User: A tyrosine stands on a loop beside the strands of my target, small ribosomal subunit protein bS6 from Eubacteriales. What suits a minibinder at this site?

Target: MKYELIYIIDTAVEEEERKALIERFNDLIKTNEGAVEKVEEWGKRRLAYPINDKPEGYYVLVNFSAPSSLPKELERILGITEPIMRYLVTRVEEKTSKVKPRSAPAPRAFNRDGEAEAPAAQQPSDEQSAK

Starting binder: HMSPEQRRAFRRKRRKKFRSGRRLVANLKSELKNPGFGHKDFMYYRFSLEIVLMQIRLSLRRSEAAGDEELVRDAREVLRLLEEVRRELEAHPQ

Structure prediction before any mutation:
């Protein structure tokens, strides 16, 4: 199965650590019977919406092939990796495909963003002012 | 019961999110007319729309809980615009 992964790394991460993160996810794919076909670092780009009050993020696109069990595990690990701000894995059909109905099946990653407006875990944000 | 200061901060933060959503809508509508719009642009905007839609939906729920009818109306309008441009994006030939 072919997939596309796009993810955003916190720009506060230094270049060396960023390279290590990218390599780590590539290695995760390879060690789980996958193959990395393309890694495209888009670099720092403006976010459509600030995440943790940061206006930019470091975008990475990865095209890979893997068993259908890998995307869930990859998303789980991305979701618990602190410098990863957002991620999305989409399945790609053998022909050019527009069938990407599922967007982000990783609710934990979105909640980790802090804009899930978790009541008490978030510091005195605007959510606290709503009580 | 929010203090007046807390209510002003709450409204300011929600409005900032709505402006970001409106900007995304405008930018994407403009970019869909660009002959150079390609797969990289498609992936970027689809990903951005997912992030912003979730944030605006959360803001809508927060505004409803606060009883702020003006913010509720604003959030619903932004959601409508975002969903409209999302459909335009998905219909766009690559």
């Amino acid at each position: 199965m072919k997939y596309e992964l796009i993810y955003i790394i916190d720009t506060a991460v230094e270049e060396e650590e960023r390279k290590a993160l990218i390599e780590r996810f590539n290695d995760l794919i390879k060690t789980n019977e996958g193959a990395v076909e393309k890694v495209e670092e888009w670099g720092k780009r403006r976010l459509a919406y600030p995440i943790n009050d940061k206006p930019e993020g470091y975008y990475v696109l990865v095209n890979f092939s893997a068993p259908s069990s890998l995307p869930k595990e990859l998303e789980r690990i991305l979701g618990i990796t602190e410098p990863i701000m957002r991620y999305l894995v989409t399945r790609v059909e053998e022909k050019t495909s527009k069938v990407k109905p599922r967007s982000a099946p990783a609710p934990r990653a979105f909640n980790r963003d802090g804009e899930a407006e978790a009541p008490a875990a978030q510091q005195p944000s605007d959510e606290q002012s709503a009580k | 019961h929010m203090s007046p200061e807390q209510r002003r901060a709450f409204r300011r933060k929600r409005r900032k999110k709505f402006r970001s959503g409106r900007r995304l809508v405008a930018n994407l509508k403009s970019e869909l007319k660009n002959p150079g719009f390609g797969h990289k642009d498609f992936m970027y905007y689809r990903f951005s729309l997912e992030i912003v839609l979730m944030q605006i939906r959360l803001s809508l729920r927060r505004s409803e809980a606060a009883g702020d009818e003006e913010l509720v109306r604003d959030a619903r309008e932004v959601l409508r615009l975002l969903e409209e441009v999302r459909r335009e994006l998905e219909a766009h030939p690559q």

Advisor: We can compare each mutant with the best design so far, carrying substitutions forward only when it ranks better. All structures and binding outcomes here are computed, not measured.

User: What does N27E do in the binder's first helix?

Advisor: The starting design cannot be placed reliably, so N27's contacts are unknown. The substitution is predicted to improve binding and is kept. E27 has no consistent target partner in this mutant, leaving the gain unexplained.

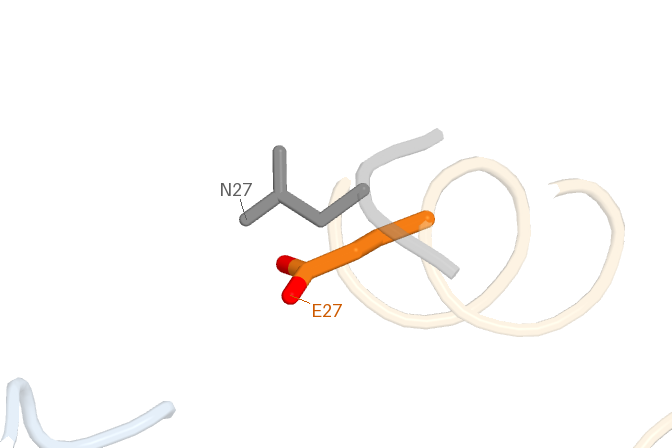
N27E, with no target residue near enough to draw; close-ups show old side chains gray, new ones orange and target residues blue. Each close-up shows one of several predicted models, with close polar atoms joined by dashes; the description keeps to bonds found in a majority of the models.

User: And Q55D, in the second helix?

Advisor: Q55 rests against the loop tyrosine, target Y49. The mutant ranks about the same and is set aside. The shorter aspartate only grazes that ring, but the binder shifts and brings its V52 against it, perhaps compensating.

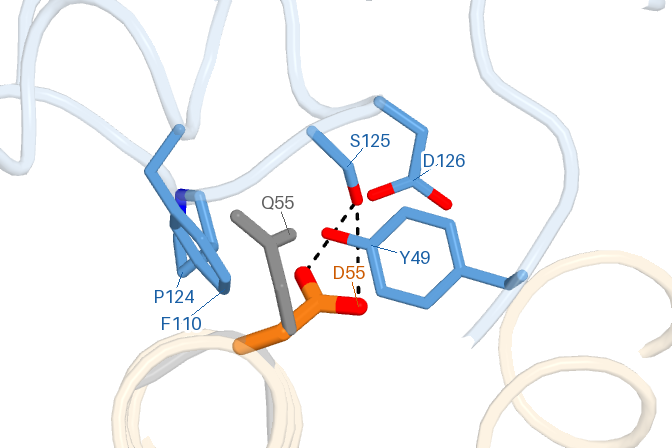
Q55D amid target Y49, P124, S125 and D126.

User: What about K40T with F47R?

Advisor: Both sit in helix 2. K40 lies against target W42, near the similarly charged R45, while F47 contacts target I6, I8, Y59, R86, Y87 and L88. Together the substitutions are predicted to impair binding severely. No reliable pose remains. Burying a charge in a largely hydrophobic patch could be costly, but neither substitution can be blamed separately.

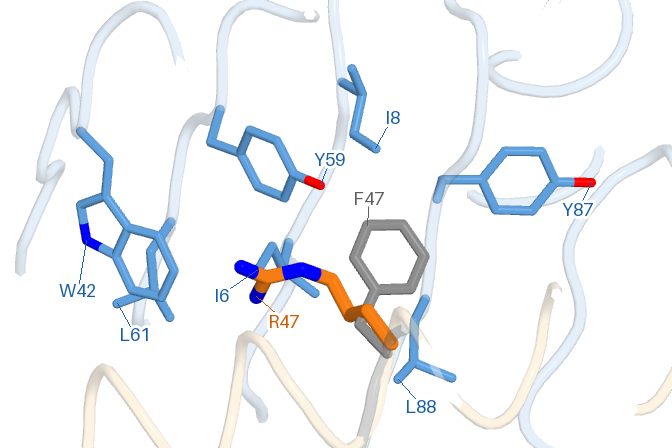
F47R laid onto the earlier pose, among target I6, I8, Y59, Y87 and L88.

User: How does E50H fare?

Advisor: E50, in helix 2, has no lasting contact with the target. Histidine is predicted to boost binding greatly and carries forward. The pose adjusts, and H50 settles against target L88. A mostly neutral ring probably suits that hydrophobic side chain better than a carboxylate does.

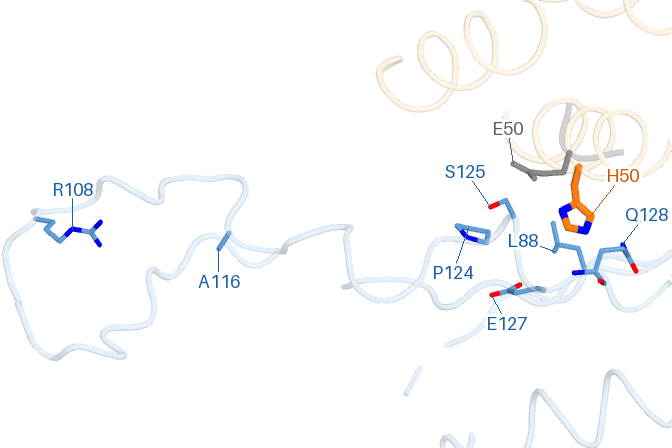
E50H with target L88, R108 and P124.

User: What happens with R61E?

Advisor: R61, farther along helix 2, has no regular target partner. Predicted binding is essentially unchanged, so arginine stays. Although the pose moves, glutamate finds no partner either, suggesting that charge matters little here.

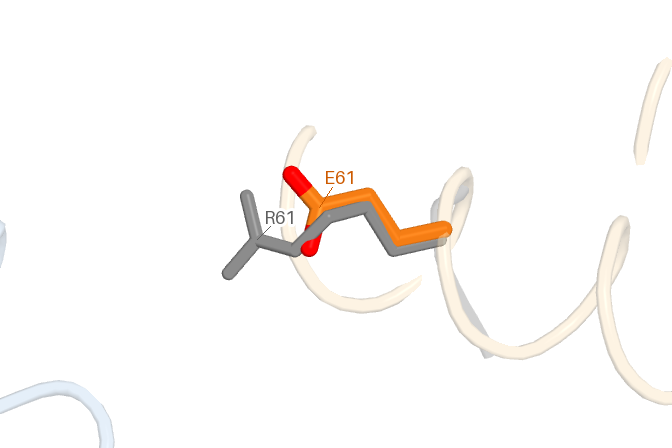
R61E, with no target residue close enough to show.

User: And M43V?

Advisor: M43, in helix 2, leans on target E4 and W42. Valine is expected to help, and joins E27 and H50 in the best design so far. It touches the same pair from a shifted pose, so its compact shape may let the helix sit more comfortably on the strands.

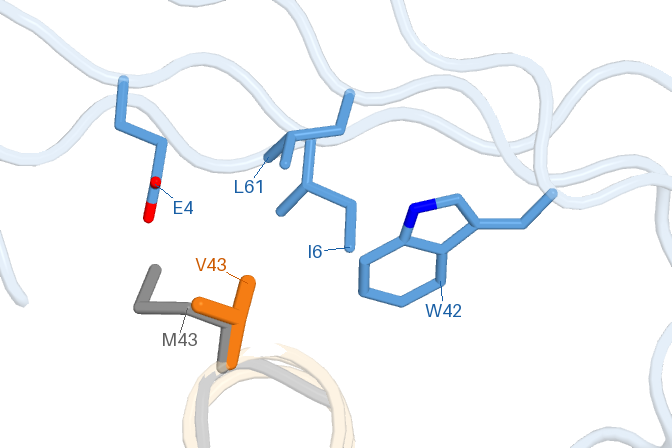
M43V beside target E4, I6, W42 and L61.

User: What about the binder's R46S?

Advisor: This helix 2 arginine forms a salt bridge with target E4 and lies against target T90. The mutant underperforms in silico. Serine holds neither partner, probably because it is short and uncharged. As the binder shifts, its L24 meets target A48, but its V43 leaves target E4 and its I51 leaves target Y49.

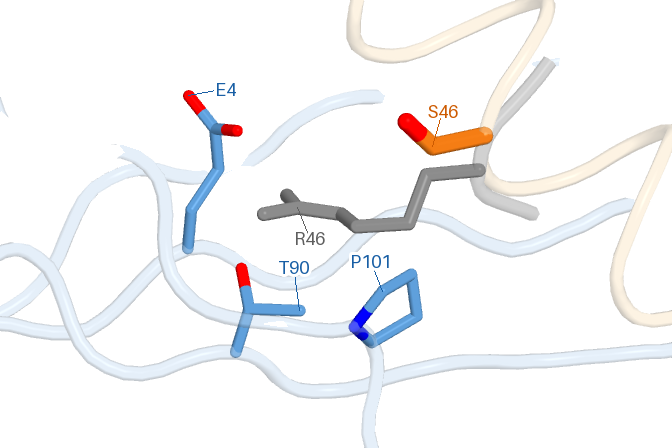
R46S with target E4, T90 and P101.

User: How does H50L compare?

Advisor: H50 sits against target L88. Leucine is predicted to diminish binding. It retains that contact, but the interface rearranges: binder I51 and Q55 lose their packing and hydrogen bond, respectively, with target Y49, while binder K17 gains a hydrogen bond to it. A branched side chain may seat the helix less well.

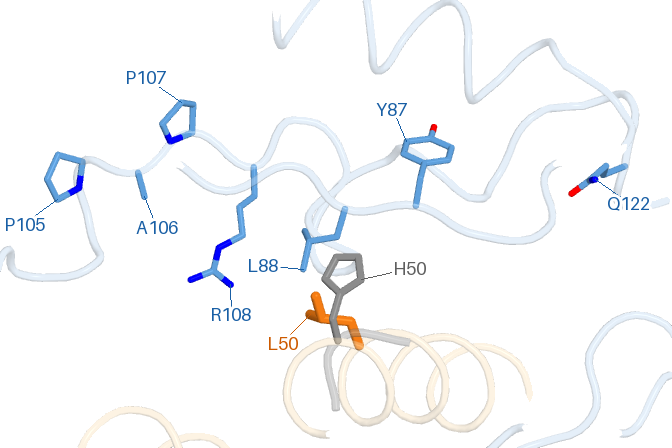
H50L near target Y87 and L88.

User: What does K40Y do?

Advisor: K40 contacts target W42. This mutant ranks far worse. Tyrosine hydrogen-bonds to target E40 and touches target W42, L61 and A106, yet target Y49 again loses its packing with binder I51 and its hydrogen bond with binder Q55. The bulky ring may win local contacts by displacing the helix.

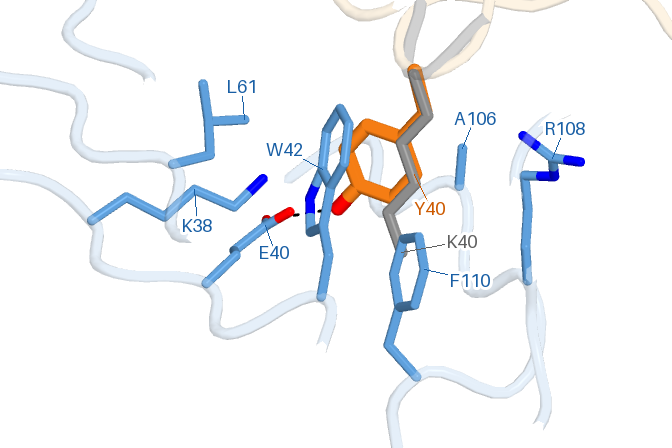
K40Y among target E40, W42, L61 and A106.

User: And H50F?

Advisor: The histidine's partner is target L88. Phenylalanine performs about equally in silico, so H50 stays. The new ring also meets that leucine, and binder R46 gains a hydrogen bond to target T90 as the pose shifts. Given the glutamate and leucine results, this position seems to prefer a flat ring.

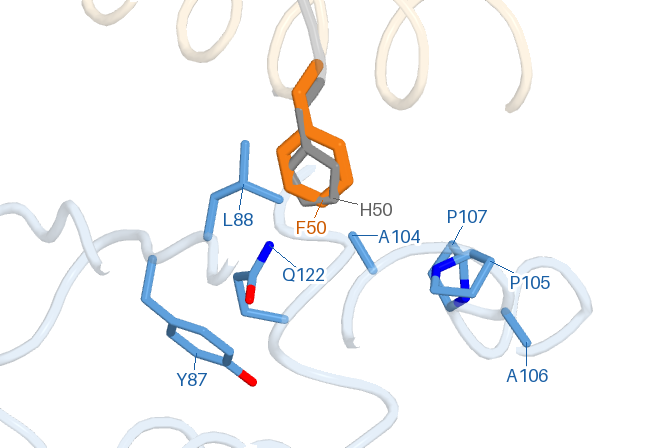
H50F beside target Y87 and L88.

User: What about Q55H with the binder's R86K?

Advisor: Q55 hydrogen-bonds to target Y49 and lies against it and P124; binder R86, in helix 3, has no stable contact. The pair is expected neither to help nor to hurt, and is not kept. H55 retains both neighbors but hydrogen-bonds to target R86 instead, while K86 merely brushes target E115. Binder R46 gains a hydrogen bond to target T90 and binder I51 leaves target Y49, so gains and losses may cancel.

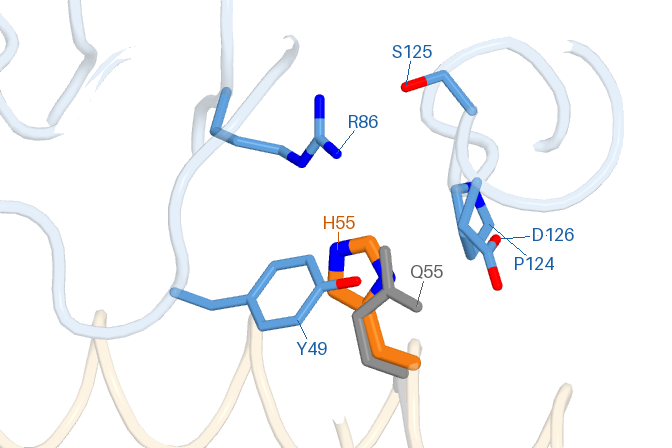
Q55H with target Y49, R86 and P124.

User: And S20Y with Q55E?

Advisor: S20, in helix 1, skims target A48 and Y49, while Q55 contacts target Y49 and P124. This mutant outperforms the best design so far in silico, and both substitutions carry forward. Y20 lies against target Y49 and P50. E55 hydrogen-bonds to target Y49 and the backbone of S125. Either could contribute; this comparison cannot separate them.

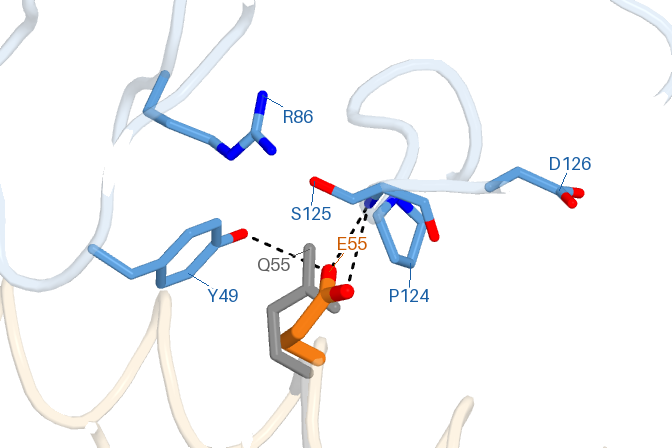
Q55E with target Y49, P124 and S125.

User: What happens with Y20S alone?

Advisor: Y20 covers target Y49 and P50. Restoring serine is expected to hurt, so tyrosine stays. Serine scarcely reaches either ring, and binder E27 loses a salt bridge it had made with target R46. This isolates a benefit from the tyrosine, plausibly through its broad contact with the loop.

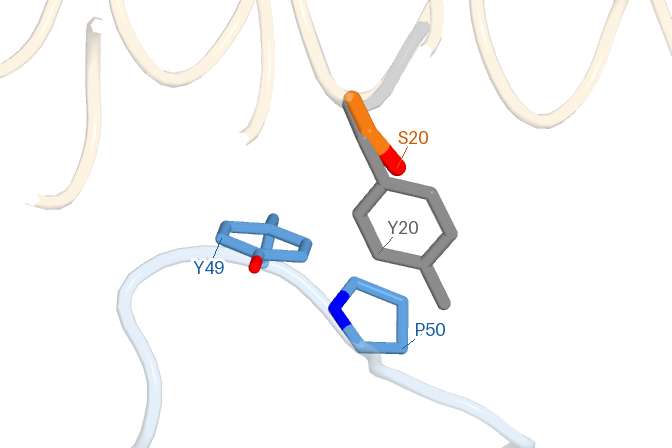
Y20S beside target Y49 and P50.

User: How about the binder's R46G?

Advisor: The arginine pairs with target E4 and hydrogen-bonds to target T90. Glycine is predicted to impair binding. Both interactions vanish, and binder I51 and V52 slip off target Y49, although binder K17 and L24 reach that loop. As with serine, lost reach is a likely cause; glycine may also loosen the helix.

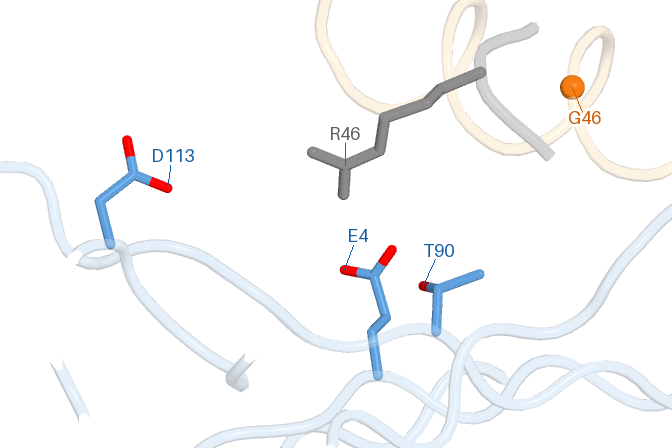
R46G with target E4, T90 and D113.

User: And E55L?

Advisor: E55 hydrogen-bonds to target Y49 and the S125 backbone. The ranking hardly moves, and glutamate stays. Leucine makes neither bond but still rests on the tyrosine in a shifted pose, suggesting those bonds are dispensable.

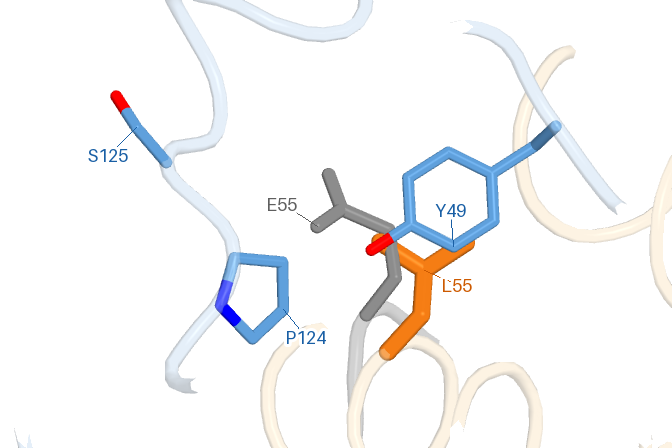
E55L near target Y49, P124 and S125.

User: What does F47I do?

Advisor: F47 nestles among target I6, Y7, I8, Y59, R86, Y87 and L88. Isoleucine leaves predicted binding about level and is not adopted. It keeps all those partners except Y7 and Y59, so a smaller hydrophobic group apparently suffices. Binder R46 loses its salt bridge to target E4 while gaining contact with target L88, suggesting that the arginine offers more than that bridge.

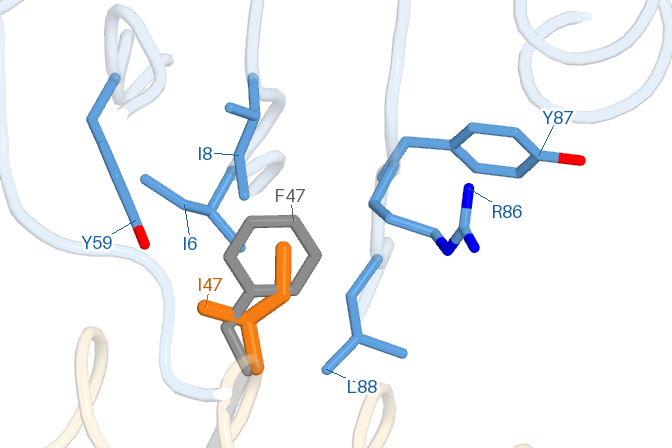
F47I among target I6, I8, Y59, R86, Y87 and L88.

User: Which design is best overall?

Advisor: The one carrying S20Y, N27E, M43V, E50H and Q55E. It ranks far better than the start, and its interface is predicted with confidence.

Sequence: HMSPEQRRAFRRKRRKKFRYGRRLVAELKSELKNPGFGHKDFVYYRFSLHIVLMEIRLSLRRSEAAGDEELVRDAREVLRLLEEVRRELEAHPQ

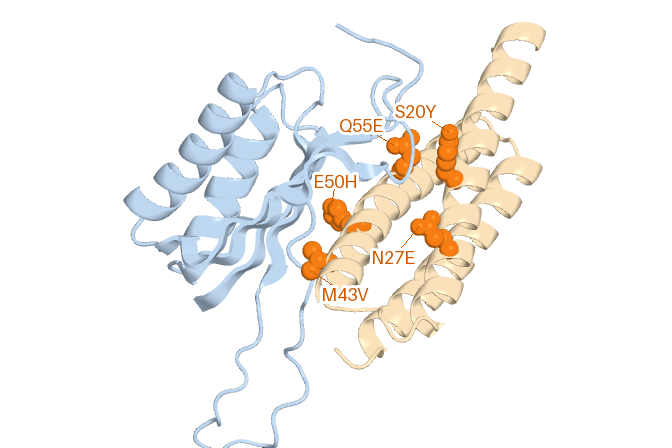
The whole complex, with the target pale blue, the binder pale orange and side chains that differ from the start as orange spheres.

User: So what does this target want from a binder?

Advisor: The predictions favor a helix lying across the target's strands, with a hydrophobic side chain at binder position 47, a flat ring at 50 against target L88, compact valine at 43 beside target W42, and arginine at 46 reaching target E4 and T90.

At the loop, they favor tyrosine at binder position 20, which joins I51 and V52 around target Y49. Glutamate is preferred to asparagine at binder position 27, near target R46, while binder positions 55 and 61 tolerate change.

They disfavor serine or glycine at binder position 46, glutamate or leucine at 50, tyrosine at 40, and K40T combined with F47R. Extra local contacts do not guarantee better predicted binding, so each substitution is best judged across the whole interface.